Interviewer: The starting design is a nanobody against endonuclease 4 from Methanobacteriales, possibly just one domain of the enzyme.

Target: MKIGFSSLALFMKPLDKIFQIAKKDGFAGIEILCEGPYWPRYLINNRKKLKIDEIADLAKSCNIEIFLHAPTIDLNPASMNKGIRDETEKQTIETLNLADILNAEAITTHPGMVHRRERRIRDLAIEYSIETLKNCQDYADDIGITLSIENMPKKFSYLANCPVEHKMIVENVGSSATIDWGHANTYKNPLDILKTHNIAYFHLNDNNGLKDQHLLLGEGTSNFNYEILKCIDMGIIELNSYEDVLKSKKFLITQLGSENK

Starting nanobody: QVQLQESGGGLVQAGSSLRLACAATGSDDDILPIGWYRQAPGKQRGMVAIIRSNGKLVYADSVKGRFTISRDNAKNTVYLQMNSLKPEDTATYYCHARTIYERGGEEVFANYWGQGTQVTVSS

Structure prediction before any mutation:
């Protein structure tokens, strides 16, 4: 498995610096968190000024694969508000267009949220999420970019907060899946998430099984099945500090090497 | 005006090969075809093969190992070599191109489609 990290750990740094740091420290991938300074509309509309094409060239020359995490702040593909669903679709498509410019391997999106525990509200939200993301999937197919839907932590407000629901949404949208191991560790049977077809890549972080804490790999209770990790091409370490990303990379390399036998 | 011209379709027997070509013509020499799509009667248009700008090739699962996409940048032309053709490959095949242009201070992505070439595979 190749090892990369999320730009979350270096948030606010210019993209060219993030790629230079990743090359220096031997990372094979970067997932750009498309919020704030990395917002797709901002990058696209300032493409020449921000030298976005040079970022794509830098990644290629460094042999670093690019992934994008679509914006989620104030967005919801499952919203009861059509205006919010339409804006979410628009910004997901803008993220796909940025992926095309950057030659990214895939984008990751969230399936959405609900604000009430009522079953009928959840069923409608799932229907809206599938409709919104299916439109995005059709666009992704037209441009040959992988759209990938992430499993969410076990919390009532998240859609795809369990393996069965995540699989159902992925299948109905026709997308790939991003498997977040930290999110899965909040489930009753975490490894059931691996029954989803078309796994594009992993998000890697740890926790104690109760909350999505983003602990160092190995400091929580996550059962990292290293034989399965070896079968997937890319794992993105998703942590808040670059120091923790480096420690977690070292831990992963040690664990993957010790299990070659 | 940008035009995408497909050629190379026809009627063939199962197991045969065909080679489709798509050339971009008109005043805009910067527009390159990027891929092939197909539409069978009563079905939605679906991706067959795409060349991304970094050279990565993307194929539909139903055609992997049988079809090969290639590009001649000097001729603004994209090719689809179709081997081991099956009756299920019967469709109108469309060429696709993308470009980016500015409108009102905003980057806009434009998609161009050819008129299509018919491929019919008899058993």
């Amino acid at each position: 498995m190749k090892i990369g990290f999320s730009s979350l750990a270096l948030f606010m740094k210019p993209l060219d610096k993030i790629f230079q740091i990743a090359k220096k420290d031997g990372f094979a991938g970067i997932e750009i968190l498309c919020e704030g300074p990395y917002w797709p509309r901002y990058l696209i509309n300032n493409r020449k000024k921000l030298k976005i094409d040079e970022i794509a060239d830098l990644a290629k020359s460094c042999n670093i694969e690019i992934f994008l995490h679509a914006p989620t702040i104030d967005l919801n593909p499952a919203s009861m508000n059509k205006g919010i669903r339409d804006e979410t679709e628009k910004q997901t498509i803008e993220t796909l267009n940025l992926a095309d410019i950057l030659n990214a391997e895939a984008i990751t999106t969230h399936p959405g949220m609900v604000h009430r525990r009522e079953r009928r509200i959840r069923d409608l939200a799932i229907e809206y999420s599938i409709e919104t993301l299916k439109n995005c999937q059709d666009y992704a197919d037209d441009i040959g970019i992988t759209l990938s839907i992430e499993n969410m932590p076990k919390k009532f407000s998240y859609l795809a907060n369990c393996p069965v629901e995540h699989k159902m949404i992925v299948e109905n949208v026709g997308s790939s899946a991003t498997i977040d191991w930290g999110h899965a560790n909040t489930y009753k049977n975490p490894l059931d998430i691996l029954k989803t077809h078309n796994i594009a890549y992993f998000h890697l972080n740890d926790n104690n099984g109760l909350k999505d804490q983003h602990l160092l790999l190995g400091e929580g209770t996550s059962n990292f099945n290293y034989e399965i990790l070896k079968c997937i091409d890319m794992g993105i370490i998703e942590l808040n500090s670059y120091e923790d990303v480096l420690k977690s990379k070292k831990f992963l390399i040690t664990q993957l090497g010790s299990e070659n036998k | 005006q940008v035009q995408l011209q497909e050629s190379g379709g026809g009627l063939v027997q199962a197991g045969s090969s065909l080679r489709l070509a798509c050339a971009a013509t008109g005043s805009d020499d910067d527009i390159l075809p990027i891929g092939w799509y197909r539409q069978a009667p009563g079905k939605q248009r679906g991706m067959v093969a795409i060349i991304r700008s970094n050279g990565k090739l993307v194929y539909a699962d139903s055609v992997k190992g049988r079809f090969t996409i290639s590009r001649d940048n000097a001729k603004n032309t994209v090719y689809l070599q179709m081997n081991s053709l099956k009756p299920e490959d019967t469709a109108t095949y469309y060429c696709h191109a993308r470009t980016i242009y500015e409108r009102g201070g905003e980057e806009v992505f434009a998609n161009y489609w050819g008129q299509g070439t018919q491929v019919t595979v008899s058993s």

How does it sit?

Designer: All structures and binding changes here are computed, not measured. Numbering runs sequentially along each chain, with no antibody scheme.

In CDR3, Arg98 forms a salt bridge with target Asp100, hydrogen-bonds to target Asn97 and Tyr139, and rests against target Ile143. Binder Ile100 and Phe109 meet target Ile101, while binder Glu107 reaches target Ile44 and Asn45. In CDR2, Arg52, Ser53, Asn54 and Lys56 line the target's Asn103 to Glu105 loop. Framework Tyr37 hydrogen-bonds to the backbone of target Asp142.

Interviewer: How does a design with aspartate in place of Ile50 and threonine in place of Glu107 compare?

Designer: It is predicted to bind more weakly, so the start remains the parent sequence. Ile50 grazes target Asp141 and Asp142, where another acid could be repelled. But the design has no reliable pose, and either edit could be responsible.

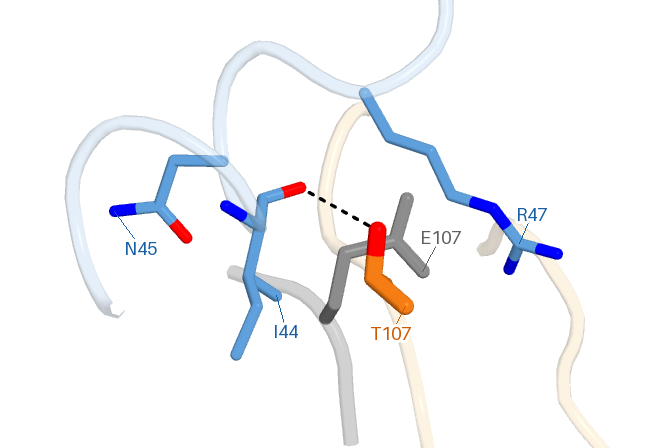
Threonine in place of Glu107 near target Ile44, Asn45 and Arg47, with the old side chain gray, the new one orange and target residues blue. Dashes in these pictures mark polar contacts in a single prediction; the text follows the consensus of the predictions, so the two can differ.

Interviewer: Do phenylalanine in place of Arg98 and valine in place of Ile100 make a stronger binder?

Designer: No, a far weaker one in the prediction, with no dependable placement. Phenylalanine cannot reproduce arginine's salt bridge or hydrogen bonds, and valine offers target Ile101 less surface. Both losses may matter.

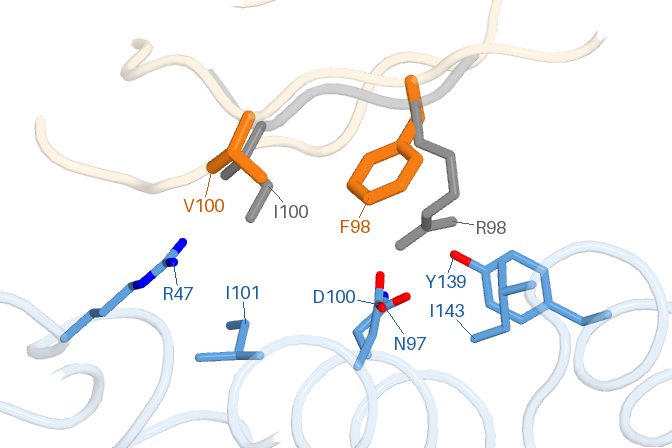
Phenylalanine in place of Arg98 and valine in place of Ile100, laid onto the earlier pose near target Asn97, Asp100, Ile101 and Tyr139.

Interviewer: Suppose it has lysine in place of Ser53 and aspartate in place of Asn54. What happens?

Designer: Binding is expected to improve, and both edits enter the parent sequence. Ser53's hydrogen bond to target Asn103 gives way to one from Lys53 to the backbone of target Ile101. Asp54 lies against target Asn103, as asparagine does. Lysine's reach may help, though the edits' effects cannot be separated.

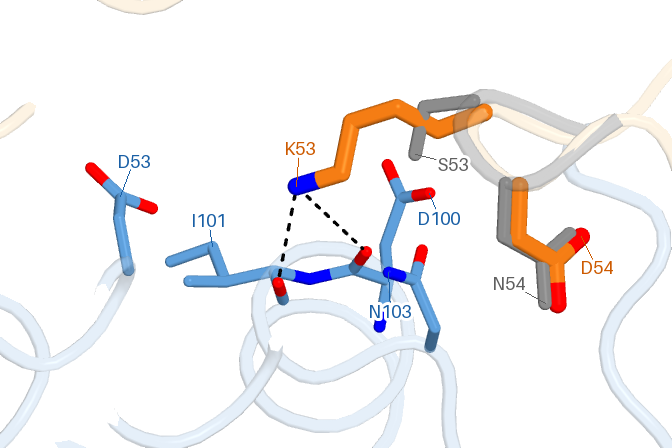
Lysine in place of Ser53 and aspartate in place of Asn54, with target Asp53, Asp100, Ile101 and Asn103.

Interviewer: Describe binding with leucine in place of Ile100 and tyrosine in place of Glu106.

Designer: It is modelled as weaker than the parent sequence's, so neither stays. Tyr106 makes fuller contact with target Asn45, but Leu100 trades target Ile101 for Arg47, and binder Phe109 loses target Ile44. The lost hydrophobic contacts may outweigh the gain.

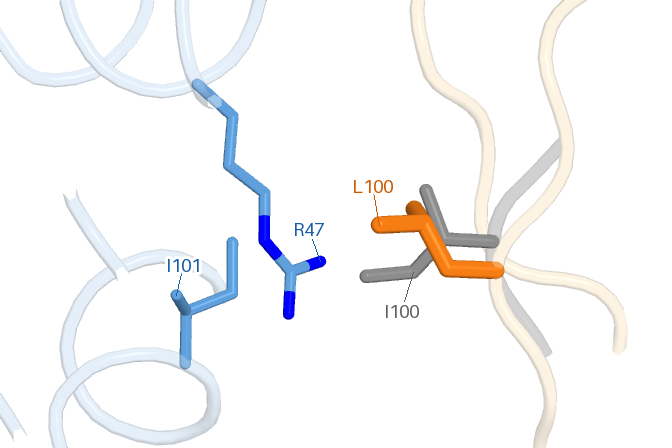
Leucine in place of Ile100, beside target Arg47 and Ile101.

Interviewer: Is binding stronger with lysine in place of Arg52 and tryptophan in place of Glu107?

Designer: No, predicted binding falls sharply, and the pose is uncertain. Arg52 hydrogen-bonds to the backbone of target Ala104, and lysine keeps its charge without its branched array of donors. Tryptophan might also fit poorly beside target Ile44 and Asn45.

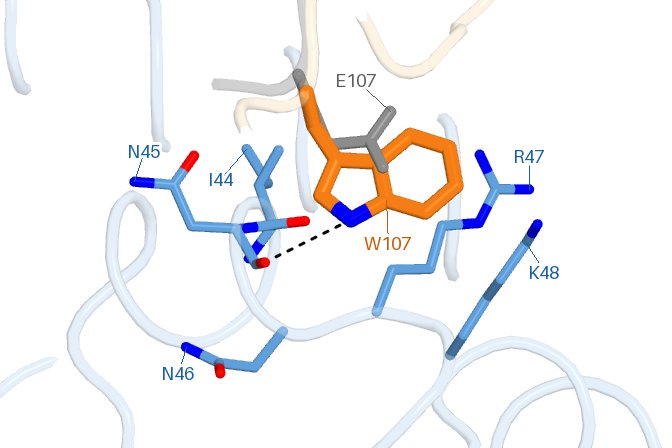
Tryptophan in place of Glu107, beside target Ile44 through Lys48.

Interviewer: What would glycine in place of Asp54 and tyrosine in place of Arg98 do?

Designer: They are expected to weaken binding greatly. No trustworthy pose emerges, but glycine removes the side chain beside target Asn103, and tyrosine lacks the positive charge that suits target Asp100.

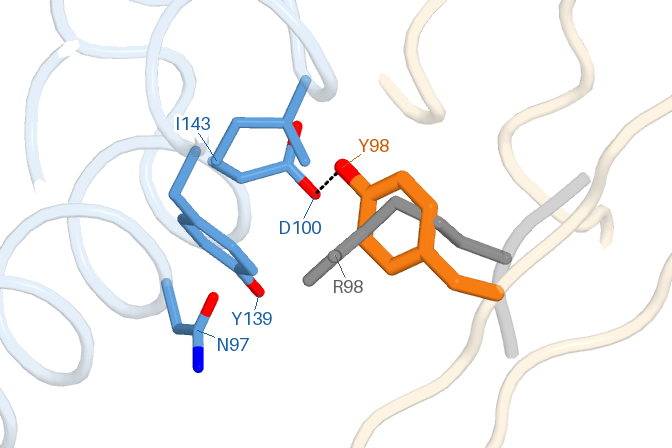
Tyrosine in place of Arg98, among target Asn97, Asp100, Tyr139 and Ile143.

Interviewer: How does the design bind with proline in place of Asp29 and asparagine in place of Pro33?

Designer: Far more tightly, by prediction, and it becomes the parent sequence. Neither original residue holds a steady target contact, nor does Pro29. Asn33, however, hydrogen-bonds to target Asp100, and binder Leu32 settles against target Asp100 and Ile101. Together the edits may reshape CDR1 while supplying a donor that proline lacks.

There are apparent costs. Binder Asp30 approaches the like-charged target Asp53, binder Lys53 and Glu107 lose their hydrogen bonds, and binder Phe109 leaves target Ile44.

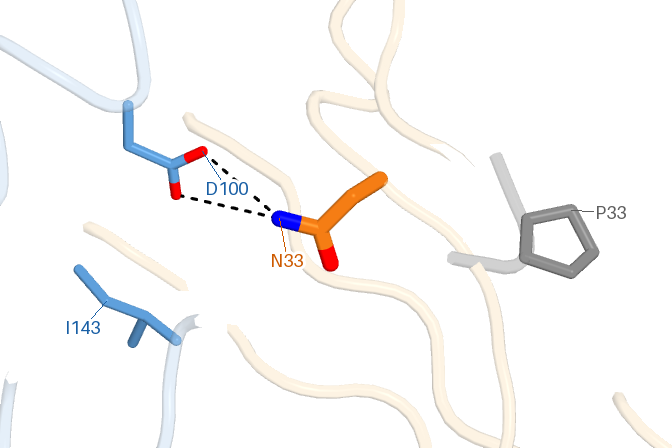
Asparagine in place of Pro33 near target Asp100 and Ile143, with the old binder laid onto the new pose.

Interviewer: Do leucine in place of Asn33 and arginine in place of Phe109 strengthen binding?

Designer: No, computed binding is much weaker, without a convincing pose. Leucine's side chain cannot hydrogen-bond to target Asp100, and arginine puts a charge where a ring covers target Asn97 and Ile101. Either could be a mismatch.

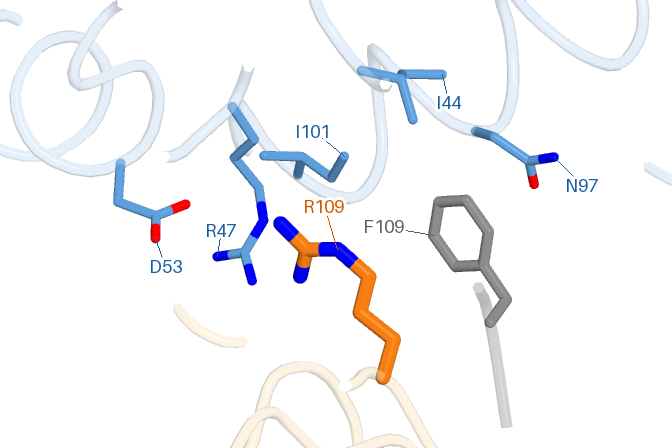
Arginine in place of Phe109, laid onto the earlier pose near target Ile44, Arg47, Asn97 and Ile101.

Interviewer: Suppose the only edit is glutamine in place of Ile50.

Designer: Binding is predicted to weaken. Ile50 only brushes target Ile143 and Gly144, whereas glutamine hydrogen-bonds to the backbone of that isoleucine. Yet binder Arg52 and Val58 both lose their contacts with target Gly144, so the new bond seems to come at its neighbours' expense.

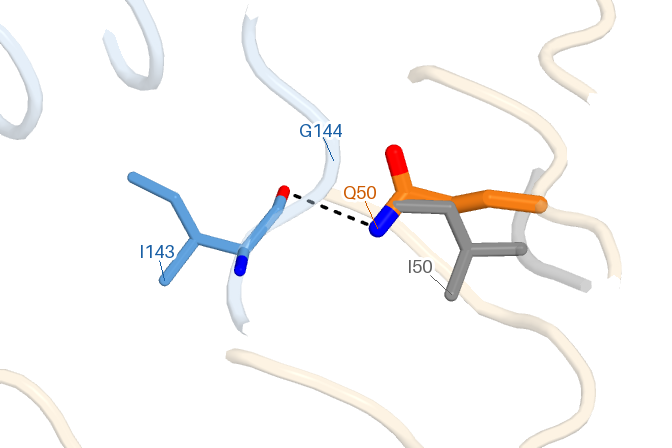
Glutamine in place of Ile50, beside target Ile143 and Gly144.

Interviewer: How does binding compare with threonine in place of Ile50 and tyrosine in place of Arg52?

Designer: It is modelled as far weaker, and the placement is unresolved. In the parent sequence, Arg52 now forms a salt bridge with target Asp100, bonds to target Gly144's backbone and touches target Ile145. Tyrosine cannot keep that charge pair, though threonine may contribute to the loss too.

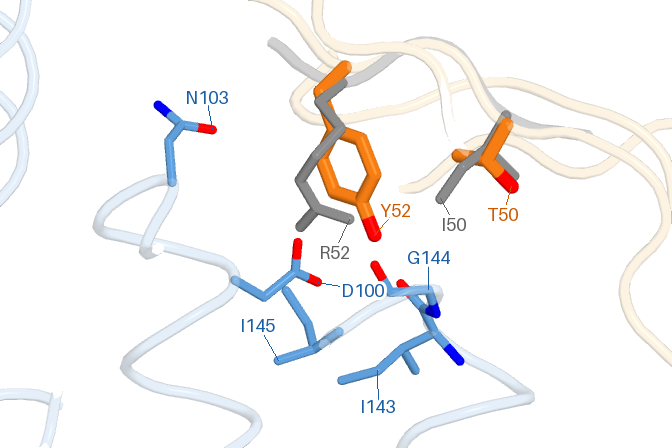
Tyrosine in place of Arg52 and threonine in place of Ile50, laid onto the earlier pose near target Asp100, Gly144 and Ile145.

Interviewer: Is the design with phenylalanine in place of Glu107 a stronger binder?

Designer: Yes, it is predicted to be stronger, and the edit joins the parent sequence. Glutamate's salt bridge to target Arg47 disappears, but the ring keeps contact with target Ile44, Asn45 and Arg47 and adds Lys48. Binder Phe109 also regains target Ile44. Arginine and lysine have long hydrocarbon stems, and covering this patch appears to be worth more than the charge pair.

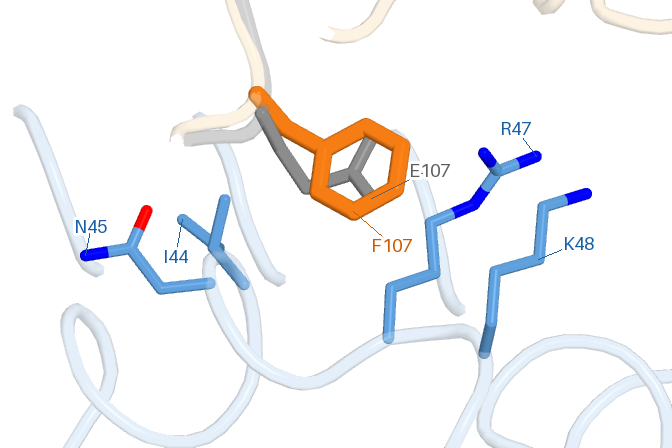
Phenylalanine in place of Glu107, with target Ile44, Asn45, Arg47 and Lys48.

Interviewer: What would happen with glutamate in place of Ile100?

Designer: Expected binding drops steeply, leaving no reliable pose. Isoleucine sits against target Arg47 and Ile101. Glutamate could in principle pair with that arginine, but burying a charge beside target Ile101 probably costs more.

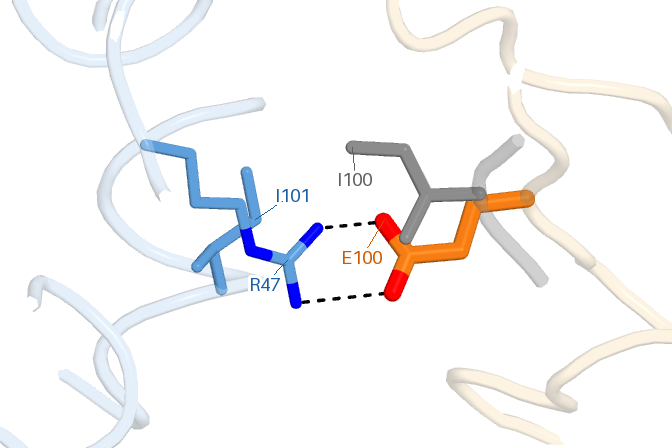
Glutamate in place of Ile100, near target Arg47 and Ile101.

Interviewer: Describe the design with threonine in place of Asp54 and phenylalanine in place of Arg98.

Designer: Its computed binding is far weaker. Thr54 gains a hydrogen bond to target Asn103 but gives up target Lys60. Phe98 lies against target Asp100, Tyr139 and Ile143 without arginine's polar bonds, and binder Leu32, Met47 and Val58 each lose a contact. Filling arginine's space seems insufficient, although threonine may share the blame.

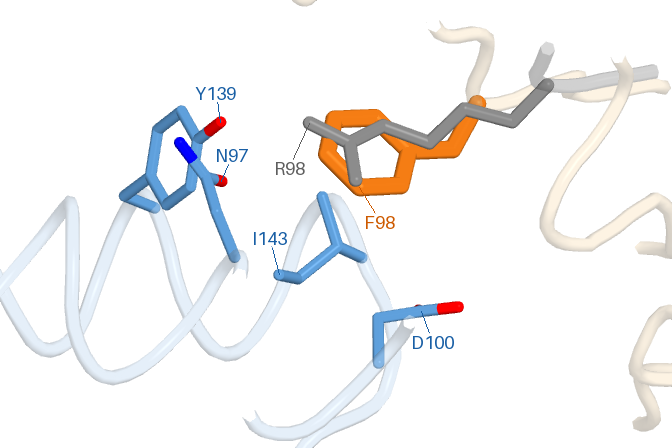
Phenylalanine in place of Arg98, among target Asn97, Asp100, Tyr139 and Ile143.

Interviewer: Do leucine in place of Val58 and leucine in place of Phe107 give tighter binding?

Designer: No, much looser in the prediction. Leu58 hardly reaches target Gly144, where valine fits closely. Leu107 keeps target Ile44 and Arg47 but loses Asn45 and Lys48. Binder Met47 and Phe109 also slip off target Asp142 and Ile44, respectively. All the exchanged residues are hydrophobic, which suggests that shape matters.

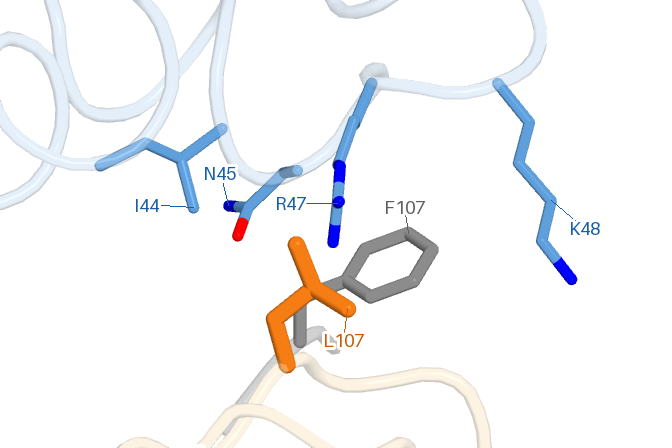
Leucine in place of Phe107, with target Ile44, Asn45, Arg47 and Lys48.

Interviewer: Suppose it carries serine in place of Arg52 and asparagine in place of Val58.

Designer: Binding is expected to weaken greatly, with no clear pose. Here the parent sequence's Arg52 hydrogen-bonds to the backbone of target Asn103 and Ala104. Serine is probably too short for that, and asparagine may not match valine's fit against target Gly144.

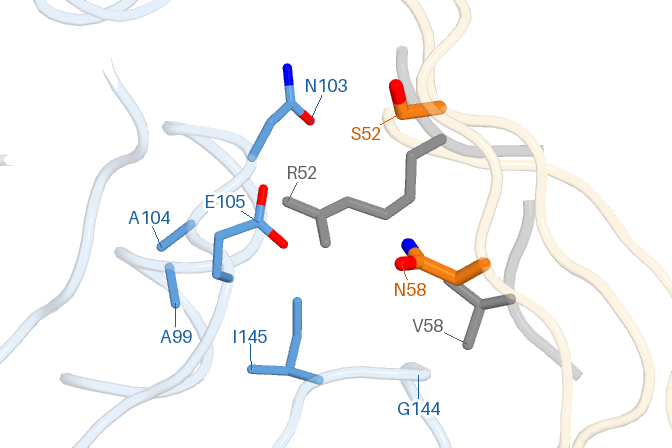
Serine in place of Arg52 and asparagine in place of Val58, near target Asn103, Ala104 and Gly144.

Interviewer: How does it bind with just glutamate in place of Arg52?

Designer: Far more weakly, as modelled, and its position is uncertain. Glutamate's side chain cannot donate hydrogen bonds to those backbone carbonyls, and nearby target Glu105 may repel it. This single edit supports the inference that losing Arg52 also hurts the lysine, tyrosine and serine designs.

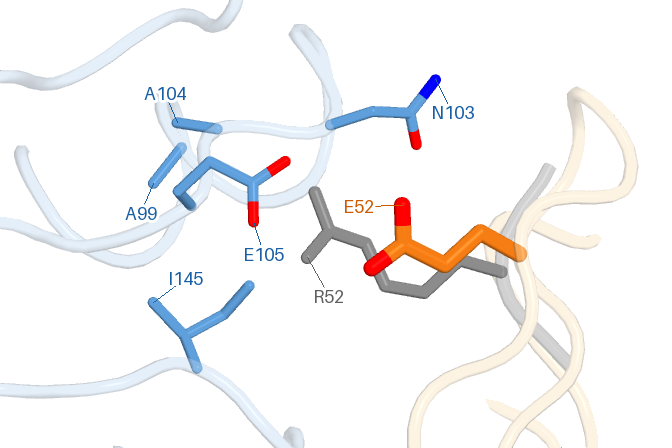
Glutamate in place of Arg52, near target Asn103, Ala104 and Glu105.

Interviewer: Which design comes out best overall?

Designer: This one: QVQLQESGGGLVQAGSSLRLACAATGSDPDILNIGWYRQAPGKQRGMVAIIRKDGKLVYADSVKGRFTISRDNAKNTVYLQMNSLKPEDTATYYCHARTIYERGGEFVFANYWGQGTQVTVSS

It carries proline in place of Asp29, asparagine in place of Pro33, lysine in place of Ser53, aspartate in place of Asn54 and phenylalanine in place of Glu107. Its predicted binding is far better than the start's, and its interface is modelled with confidence.

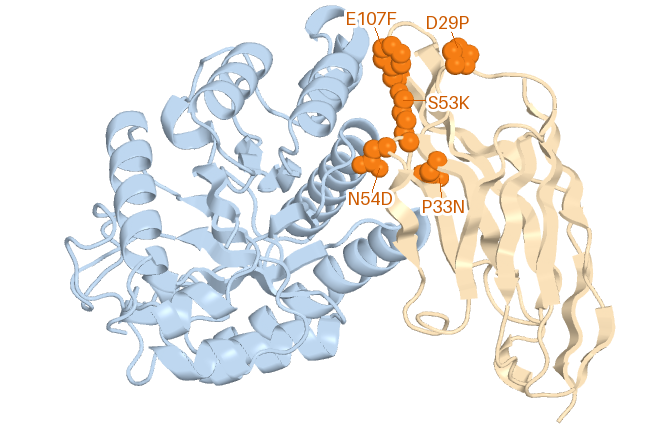
The whole final complex, with the target pale blue, the binder pale orange and side chains that differ from the start as orange spheres.

Interviewer: What does this target want from a binder?

Designer: The predictions favor two arginines: binder Arg98 for target Asn97, Asp100 and Tyr139, and binder Arg52 for the target's loop backbone. Every design replacing either fares far worse, though only Arg52 is ever changed alone.

They also favor a hydrophobic CDR3 patch of Ile100, Phe107 and Phe109 over target Ile44, Arg47 and Ile101. In CDR1, they prefer Pro29 with Asn33, an arrangement in which binder Leu32 and Asn33 meet target Asp100. In CDR2, they prefer Lys53 with Asp54. Around these, binder Asp30 and Lys56 pair with target Arg47 and Glu105, respectively, framework Tyr37 and Met47 cover target Asp142, and compact binder Val58 fits target Gly144.

The predictions argue against an acid at binder position 52 or 100, against polar replacements for binder Ile50, and against gaining one hydrogen bond at the price of the contacts around it.